Tuning a nanobody against a phage tail assembly protein

The target was a phage tail assembly protein, or possibly one domain of it, from unclassified Opitutaceae. The site was largely helical, mixing hydrophobic and charged side chains, and extended toward the C-terminus.

Target sequence: MTTIKLKHPFKKADGTECSEVTIRRPLVRDLRIMHNSGGTDFDKEARLAGNLAELSPEDIDRMDGADFLEVSKAAAGFISPRATT

Starting nanobody: QVQLVESGGGLVQAGGSLRLSCAASGNIGLILDAGWYRQTPGSQRELVATINQVFRYIAGNTNYVDSVKGRFTISGDNAKNTVYLQMSSLKPEDTAVYYCNLVVLNLDTDEVYDYWGQGTQVTVSS

Structure prediction before any mutation:
């Protein structure tokens, strides 16, 4: 797991303040959900990052863009299937 | 069964451009990463470029070997299961057999597989 302290805390859809996000490693189920979801490539990417961070689509829409990109970068760091020999 | 079909290679003069394509046939599942490699006789296969196919909108989703930075661009089209390498400002030292590689999560078996193309020759004359 990786915890990201947000530079711009925000109010989640449920009314609670969010100042940090904890991101778990993806399971195959998370990748399958992203793959089967509709929308653009961005929508699919955001859904995956949100599922790993336990943020709803509405929560993500309320985040500072730079904070969301940091969350997405952390999530991408868990997805590195390439072996260098 | 998945097959990768590479195309776009050939003979080109120095300073020219080529666009390599790598298309996957069949139902391949979820592409996690894609890459292009190249090899000359007597050398090991060298990584040229990679692209993360899961997180496509973040900075740093692509990587390039230093010798091609600014000249080559890797891209992907998930709708077509195709990965491209746009090669510009080609030099004689870019002459090699180019191979595409896809790293795929098979959604039926939940296993990750590496798929390789057969290779396409790129020859850059001086």
């Amino acid at each position: 797991m990786t915890t990201i302290k947000l530079k711009h805390p925000f109010k989640k859809a449920d009314g609670t303040e969010c100042s940090e996000v904890t991101i778990r490693r993806p399971l195959v189920r998370d990748l399958r959900i992203m793959h089967n979801s509709g929308g653009t490539d961005f929508d699919k990417e955001a859904r995956l990052a949100g599922n790993l961070a336990e943020l709803s689509p509405e929560d993500i829409d309320r985040m500072d863009g730079a904070d969301f990109l940091e969350v997405s970068k952390a999530a991408a760091g868990f997805i590195s299937p390439r072996a260098t020999t | 069964q998945v097959q990768l079909v590479e195309s776009g290679g050939g003979l080109v003069q120095a300073g020219g451009s080529l666009r390599l394509s790598c298309a996957a046939s069949g139902n391949i599942g979820l592409i996690l990463d894609a890459g292009w490699y190249r090899q000359t006789p007597g050398s090991q296969r060298e990584l040229v470029a990679t692209i993360n196919q899961v997180f496509r909108y973040i900075a740093g989703n692509t990587n390039y070997v230093d010798s091609v930075k600014g000249r080559f661009t890797i891209s992907g089209d998930n709708a077509k299961n195709t990965v491209y390498l746009q090669m510009s400002s080609l030099k004689p030292e870019d002459t090699a057999v180019y191979y595409c590689n896809l790293v795929v999560l098979n959604l039926d078996t939940d296993e990750v597989y590496d798929y390789w193309g057969q290779g396409t020759q790129v020859t850059v004359s001086s």

Every structure and every effect on binding was a computational judgment about a modelled interface, not a measurement. Numbering runs sequentially along each chain, without an antibody scheme. Each round mutated the incumbent, the best nanobody so far.

Round 1 paired L32Y in CDR1 with F55Y in CDR2. The leucine had grazed target L31, while the phenylalanine sat among target E45, L48, S72, A75, A76 and I79. The pair was predicted to diminish binding and was dropped. The variant could not be placed reliably, so neither mutation could be singled out.

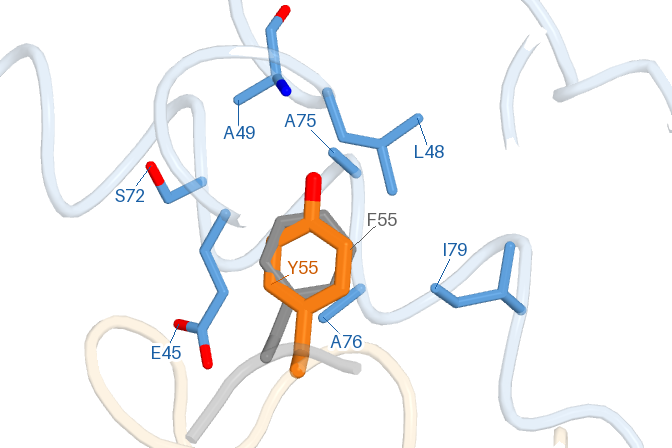
F55Y beside target E45, L48 and I79, with the old side chain gray, the new one orange and target residues blue. The close-ups each come from a single predicted structure, whose polar contacts are dashed; the text counts only contacts that most of the models share.

Round 2 tried F55E, putting a carboxylate into that same pocket. This was a poorer predicted binder, again with an uncertain pose. An acid probably suited neither the hydrophobic lining nor target E45.

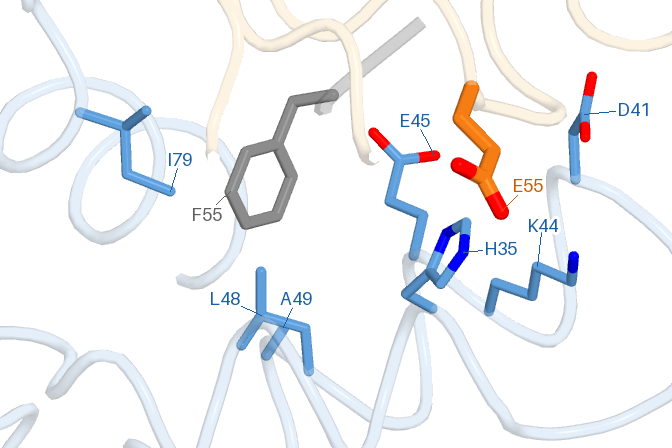
F55E laid onto the earlier design's pose, near target E45, L48 and I79.

Round 3 combined Q53M in CDR2 with V103R in CDR3. The glutamine had no consistent contact, and the valine rested on target P81. Together they were predicted to boost binding greatly, giving a new incumbent. M53 found no steady partner, but R103 kept the P81 contact and hydrogen-bonded to the backbone of target I79, while nanobody D33 gained a hydrogen bond to target S80. The contacts pointed to the arginine, though this round alone could not separate the mutations.

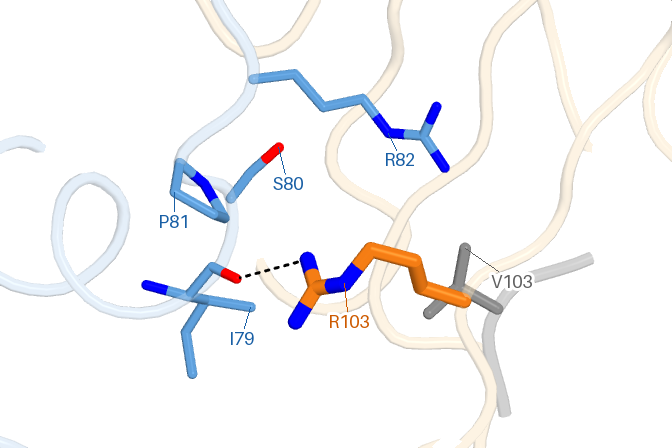
V103R with target I79, S80, P81 and R82.

Round 4 made G35S in CDR1, where the glycine had only brushed target R82. The result was a better predicted binder and was carried forward. The serine hydrogen-bonded to R82, and nanobody T50 and N63 settled against target A83, with N63 also bonding to the R82 backbone. The small hydroxyl probably helped hold the arginine and the segment around it.

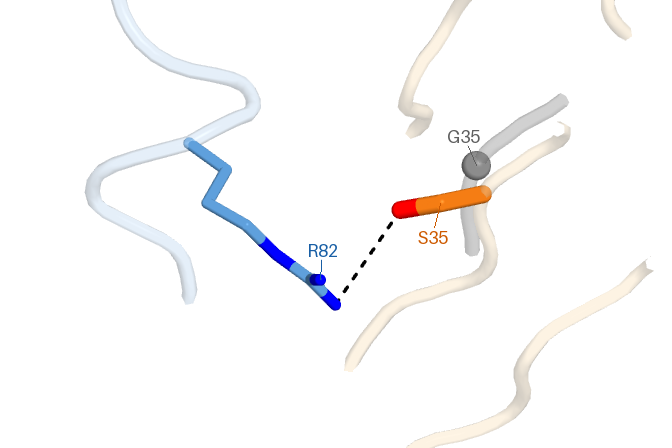
G35S beside target R82.

Round 5 introduced L30V in CDR1 and R103Q. The leucine had lain against target M34, and the arginine had bonded to the target's I79 backbone. Predicted binding diminished sharply, and the incumbent stayed. V30 touched target H35 instead, while Q103 lost the backbone bond and scarcely reached target R82. Either shortened side chain could have contributed.

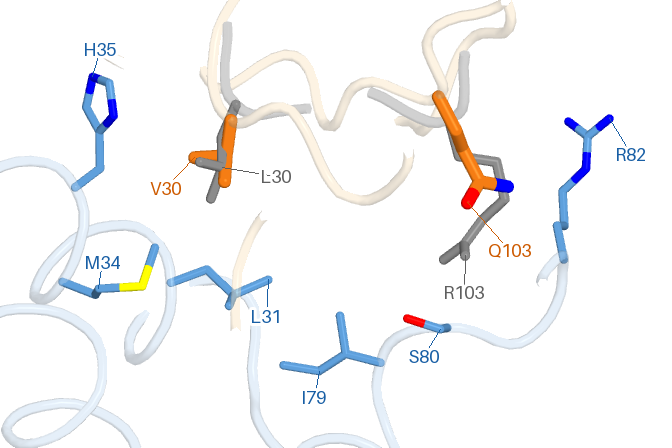
L30V and R103Q with target M34, H35, I79 and R82.

Round 6 tested L107P in CDR3, replacing a leucine that leaned on target H35. It gave a much poorer predicted binder. The proline left H35 and only skimmed target R32, so lost packing or a constrained loop may have been responsible.

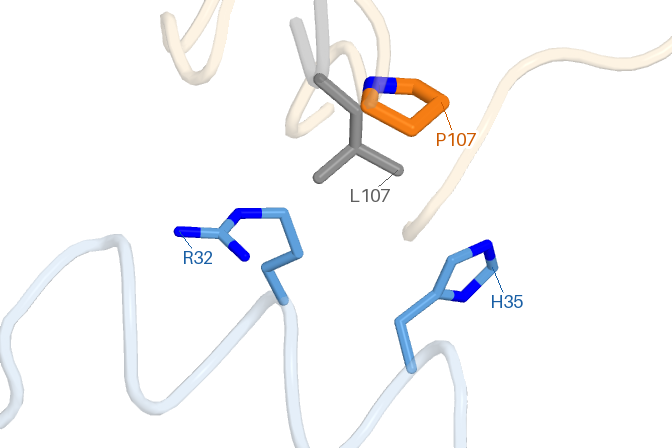
L107P with target R32 and H35.

Round 7 shortened the same leucine on target H35 with L107V. This was predicted to diminish binding, though less than proline had. The valine still touched H35 and added a backbone hydrogen bond with target R32, so the contacts did not explain the loss.

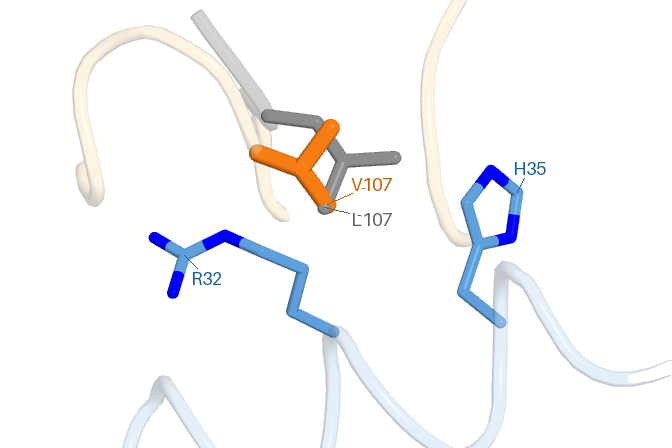
L107V with target R32 and H35.

In round 8, F55W enlarged the ring lodged between the target helices bearing L48 and A76. The variant was a poorer predicted binder. Tryptophan kept most of the pocket contacts but lost target I79, suggesting that the larger ring could not seat in the same way.

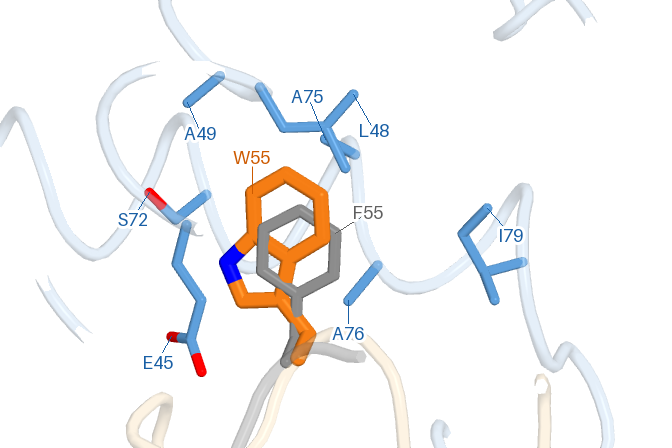
F55W among target E45, L48, S72, A76 and I79.

Round 9 brought together D33S in CDR1 and T50S in CDR2. The aspartate had hydrogen-bonded to target S80 and formed a salt bridge with target R82, and the threonine had touched R82 and A83. The pair was predicted to diminish binding greatly. Both serines were left with only target P81, S50 marginally, and nanobody S35 and Y37 lost their bonds to R82. The network around that arginine seemed interdependent, though each mutation's share was unresolved.

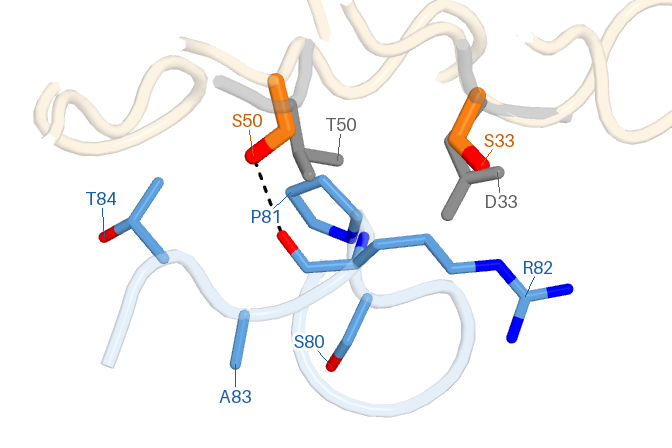
D33S and T50S with target S80, P81, R82 and A83.

Round 10 made the reversion R103V, removing the arginine that bonded to the target's I79 backbone near the like charge of R82. A far poorer predicted binder resulted. Valine hardly reached the target, and nanobody D33 let go of target S80. This isolated the value of R103, whose reach and hydrogen bonding apparently outweighed any repulsion.

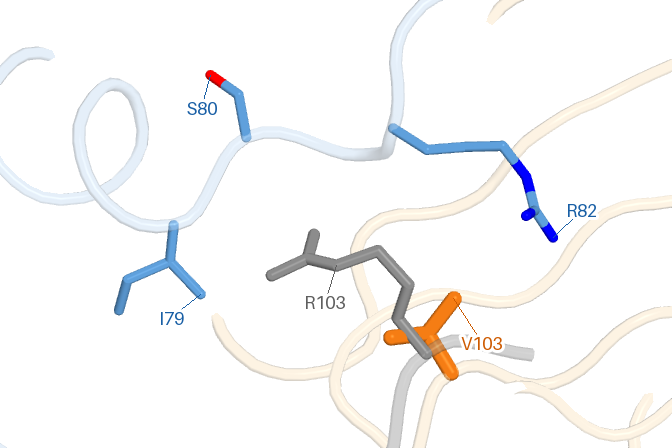
R103V with target I79, S80 and R82.

Round 11 made Y57I in CDR2. The tyrosine had lain against target D41, F42 and E45, with a backbone hydrogen bond to E45. The mutation was predicted to boost binding greatly, and the variant became the incumbent. Isoleucine kept all of this except the packing on E45. Nanobody I58 gave up target K73 but gained F42 and its own backbone bond to E45, and nanobody N52 reached target I79. The smaller side chain probably let the loop settle closer.

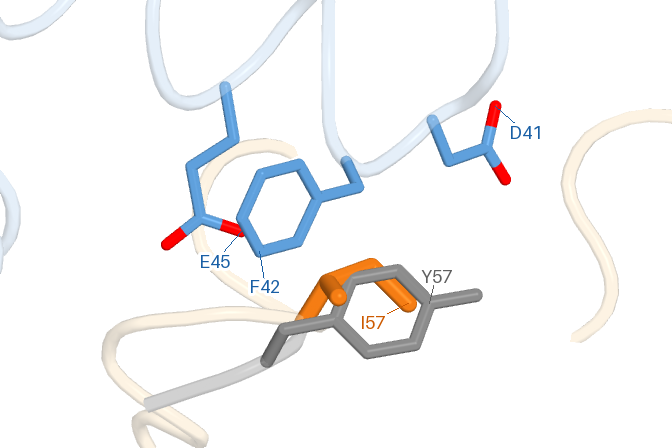
Y57I with target D41, F42 and E45.

Round 12 combined S35I with D110A in CDR3. The serine had bonded to target R82, while the aspartate touched target V28 and formed a salt bridge with target R32. This was a much poorer predicted binder and was discarded. I35 had no steady contact, nanobody Y37 and T50 lost R82, and A110 kept only V28. Two polar anchors went at once, and either could have mattered.

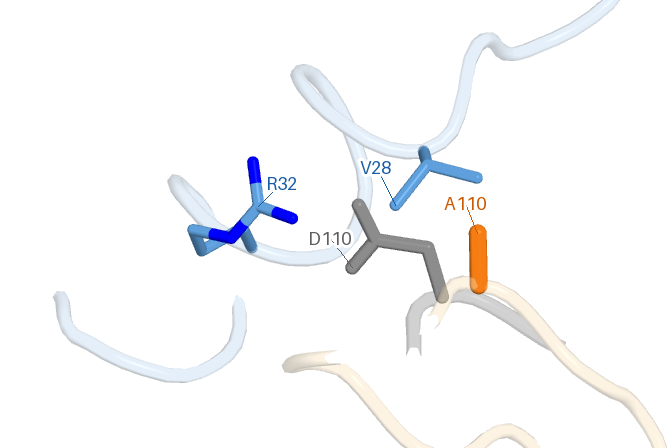
D110A with target V28 and R32.

Round 13 tried R56Y in CDR2, where the arginine had made a salt bridge to target D41 and a backbone hydrogen bond to target E45. Predicted binding diminished steeply. Tyrosine kept the backbone bond and hydrogen-bonded to D41, apparently a weak substitute for a charge pair.

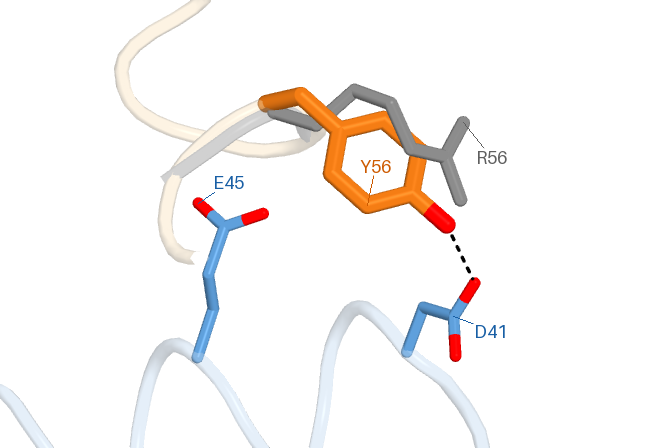
R56Y with target D41 and E45.

Round 14 placed a different cation opposite target D41 with R56K. It too was a poorer predicted binder, by a smaller margin. Lysine preserved both of the arginine's interactions, but nanobody D33 and Y37 lost their bonds to target S80 and R82. Charge seemed to supply only part of what arginine offered.

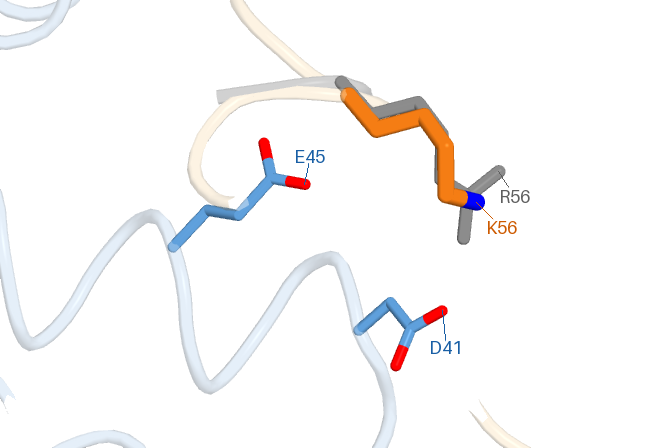
R56K with target D41 and E45.

In round 15, D110I replaced the aspartate facing target V28 and R32. The mutation was predicted to diminish binding severely. Isoleucine retained V28 but could not form the salt bridge, and nanobody A59 lost its contacts with target E45 and S72. As a single change, it suggested that the charge here mattered more than hydrophobic packing.

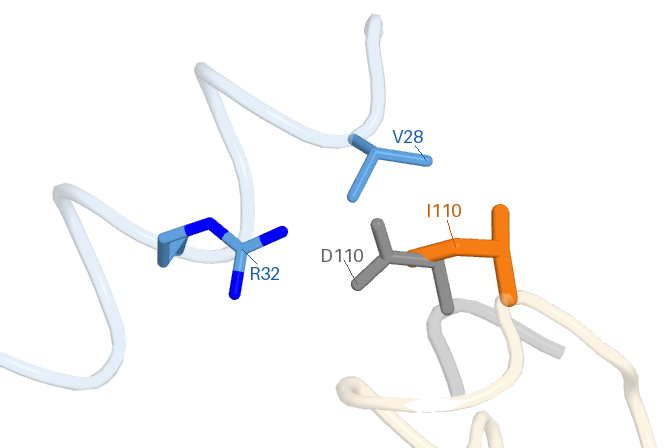
D110I with target V28 and R32.

Round 16 tested F55R, at the ring that touched target E45 as well as L48, A75 and I79. The variant was a far poorer predicted binder. Arginine did pair with E45 and lay against target K73 and A76, but the pose shifted and nanobody D33 and S35 lost their bonds to target S80 and R82. A salt bridge apparently could not repay the loss of pocket packing.

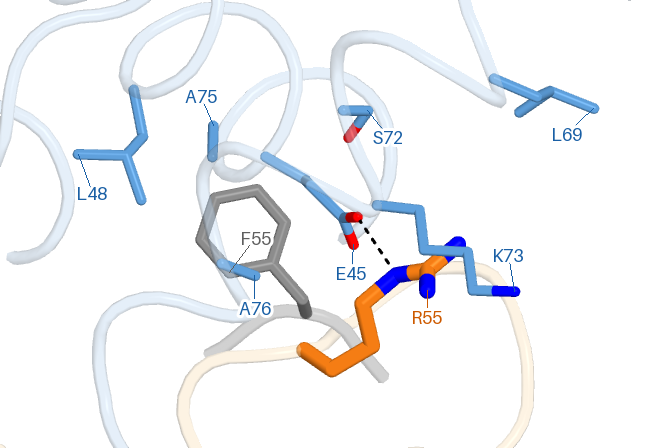
F55R with target E45, L48, K73 and A76.

Round 17 made L107M, where the leucine now had a backbone hydrogen bond to target R32 besides resting on H35. Predicted binding was essentially unchanged, and the incumbent was retained. Methionine lacked that bond but lay against both residues, so a long, flexible hydrophobic side chain seemed an adequate substitute.

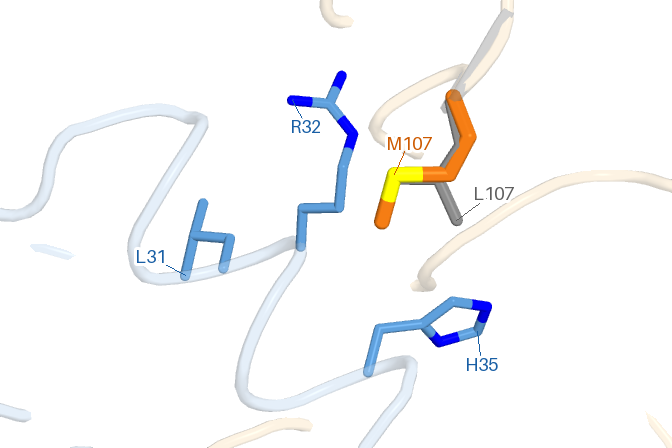
L107M with target L31, R32 and H35.

The best design was the one from round 11, carrying G35S, Q53M, Y57I and V103R. It was a far better predicted binder than the starting nanobody, with a confidently modelled interface.

Final nanobody: QVQLVESGGGLVQAGGSLRLSCAASGNIGLILDASWYRQTPGSQRELVATINMVFRIIAGNTNYVDSVKGRFTISGDNAKNTVYLQMSSLKPEDTAVYYCNLRVLNLDTDEVYDYWGQGTQVTVSS

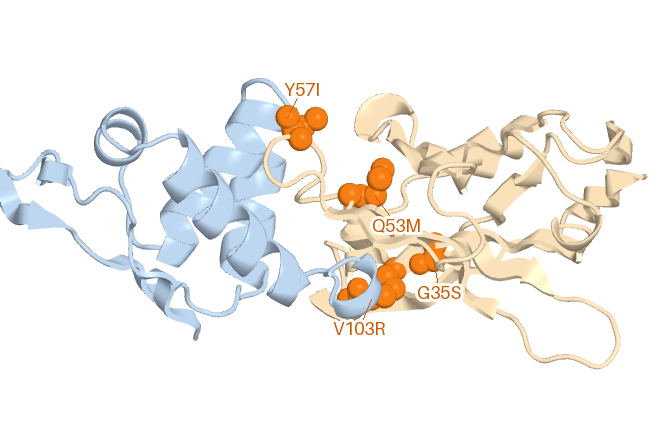
The final complex, with the target pale blue, the nanobody pale orange and side chains that differ from the start as orange spheres.

The predictions favored a CDR2 fitted closely to the target helices. That meant phenylalanine at nanobody position 55 in the pocket lined by target L48, A75, A76 and I79, arginine at 56 opposite target D41, and isoleucine rather than tyrosine at 57, with backbone hydrogen bonds linking the loop to target E45. They also favored a polar cradle for target R82, built from nanobody D33, S35, Y37 and N101 with T50 alongside, and an arginine at 103 reaching the target's I79 backbone. Further along CDR3, they preferred leucine or methionine at 107 against target H35 and aspartate at 110 against target R32. Nanobody M53 was never tested alone. The changes to avoid, by these predictions, were charge or a larger ring at 55, proline or valine at 107, even a conservative lysine at 56, and substitutions that stripped away the salt bridges or the hydrogen bonds to the target's C-terminal segment.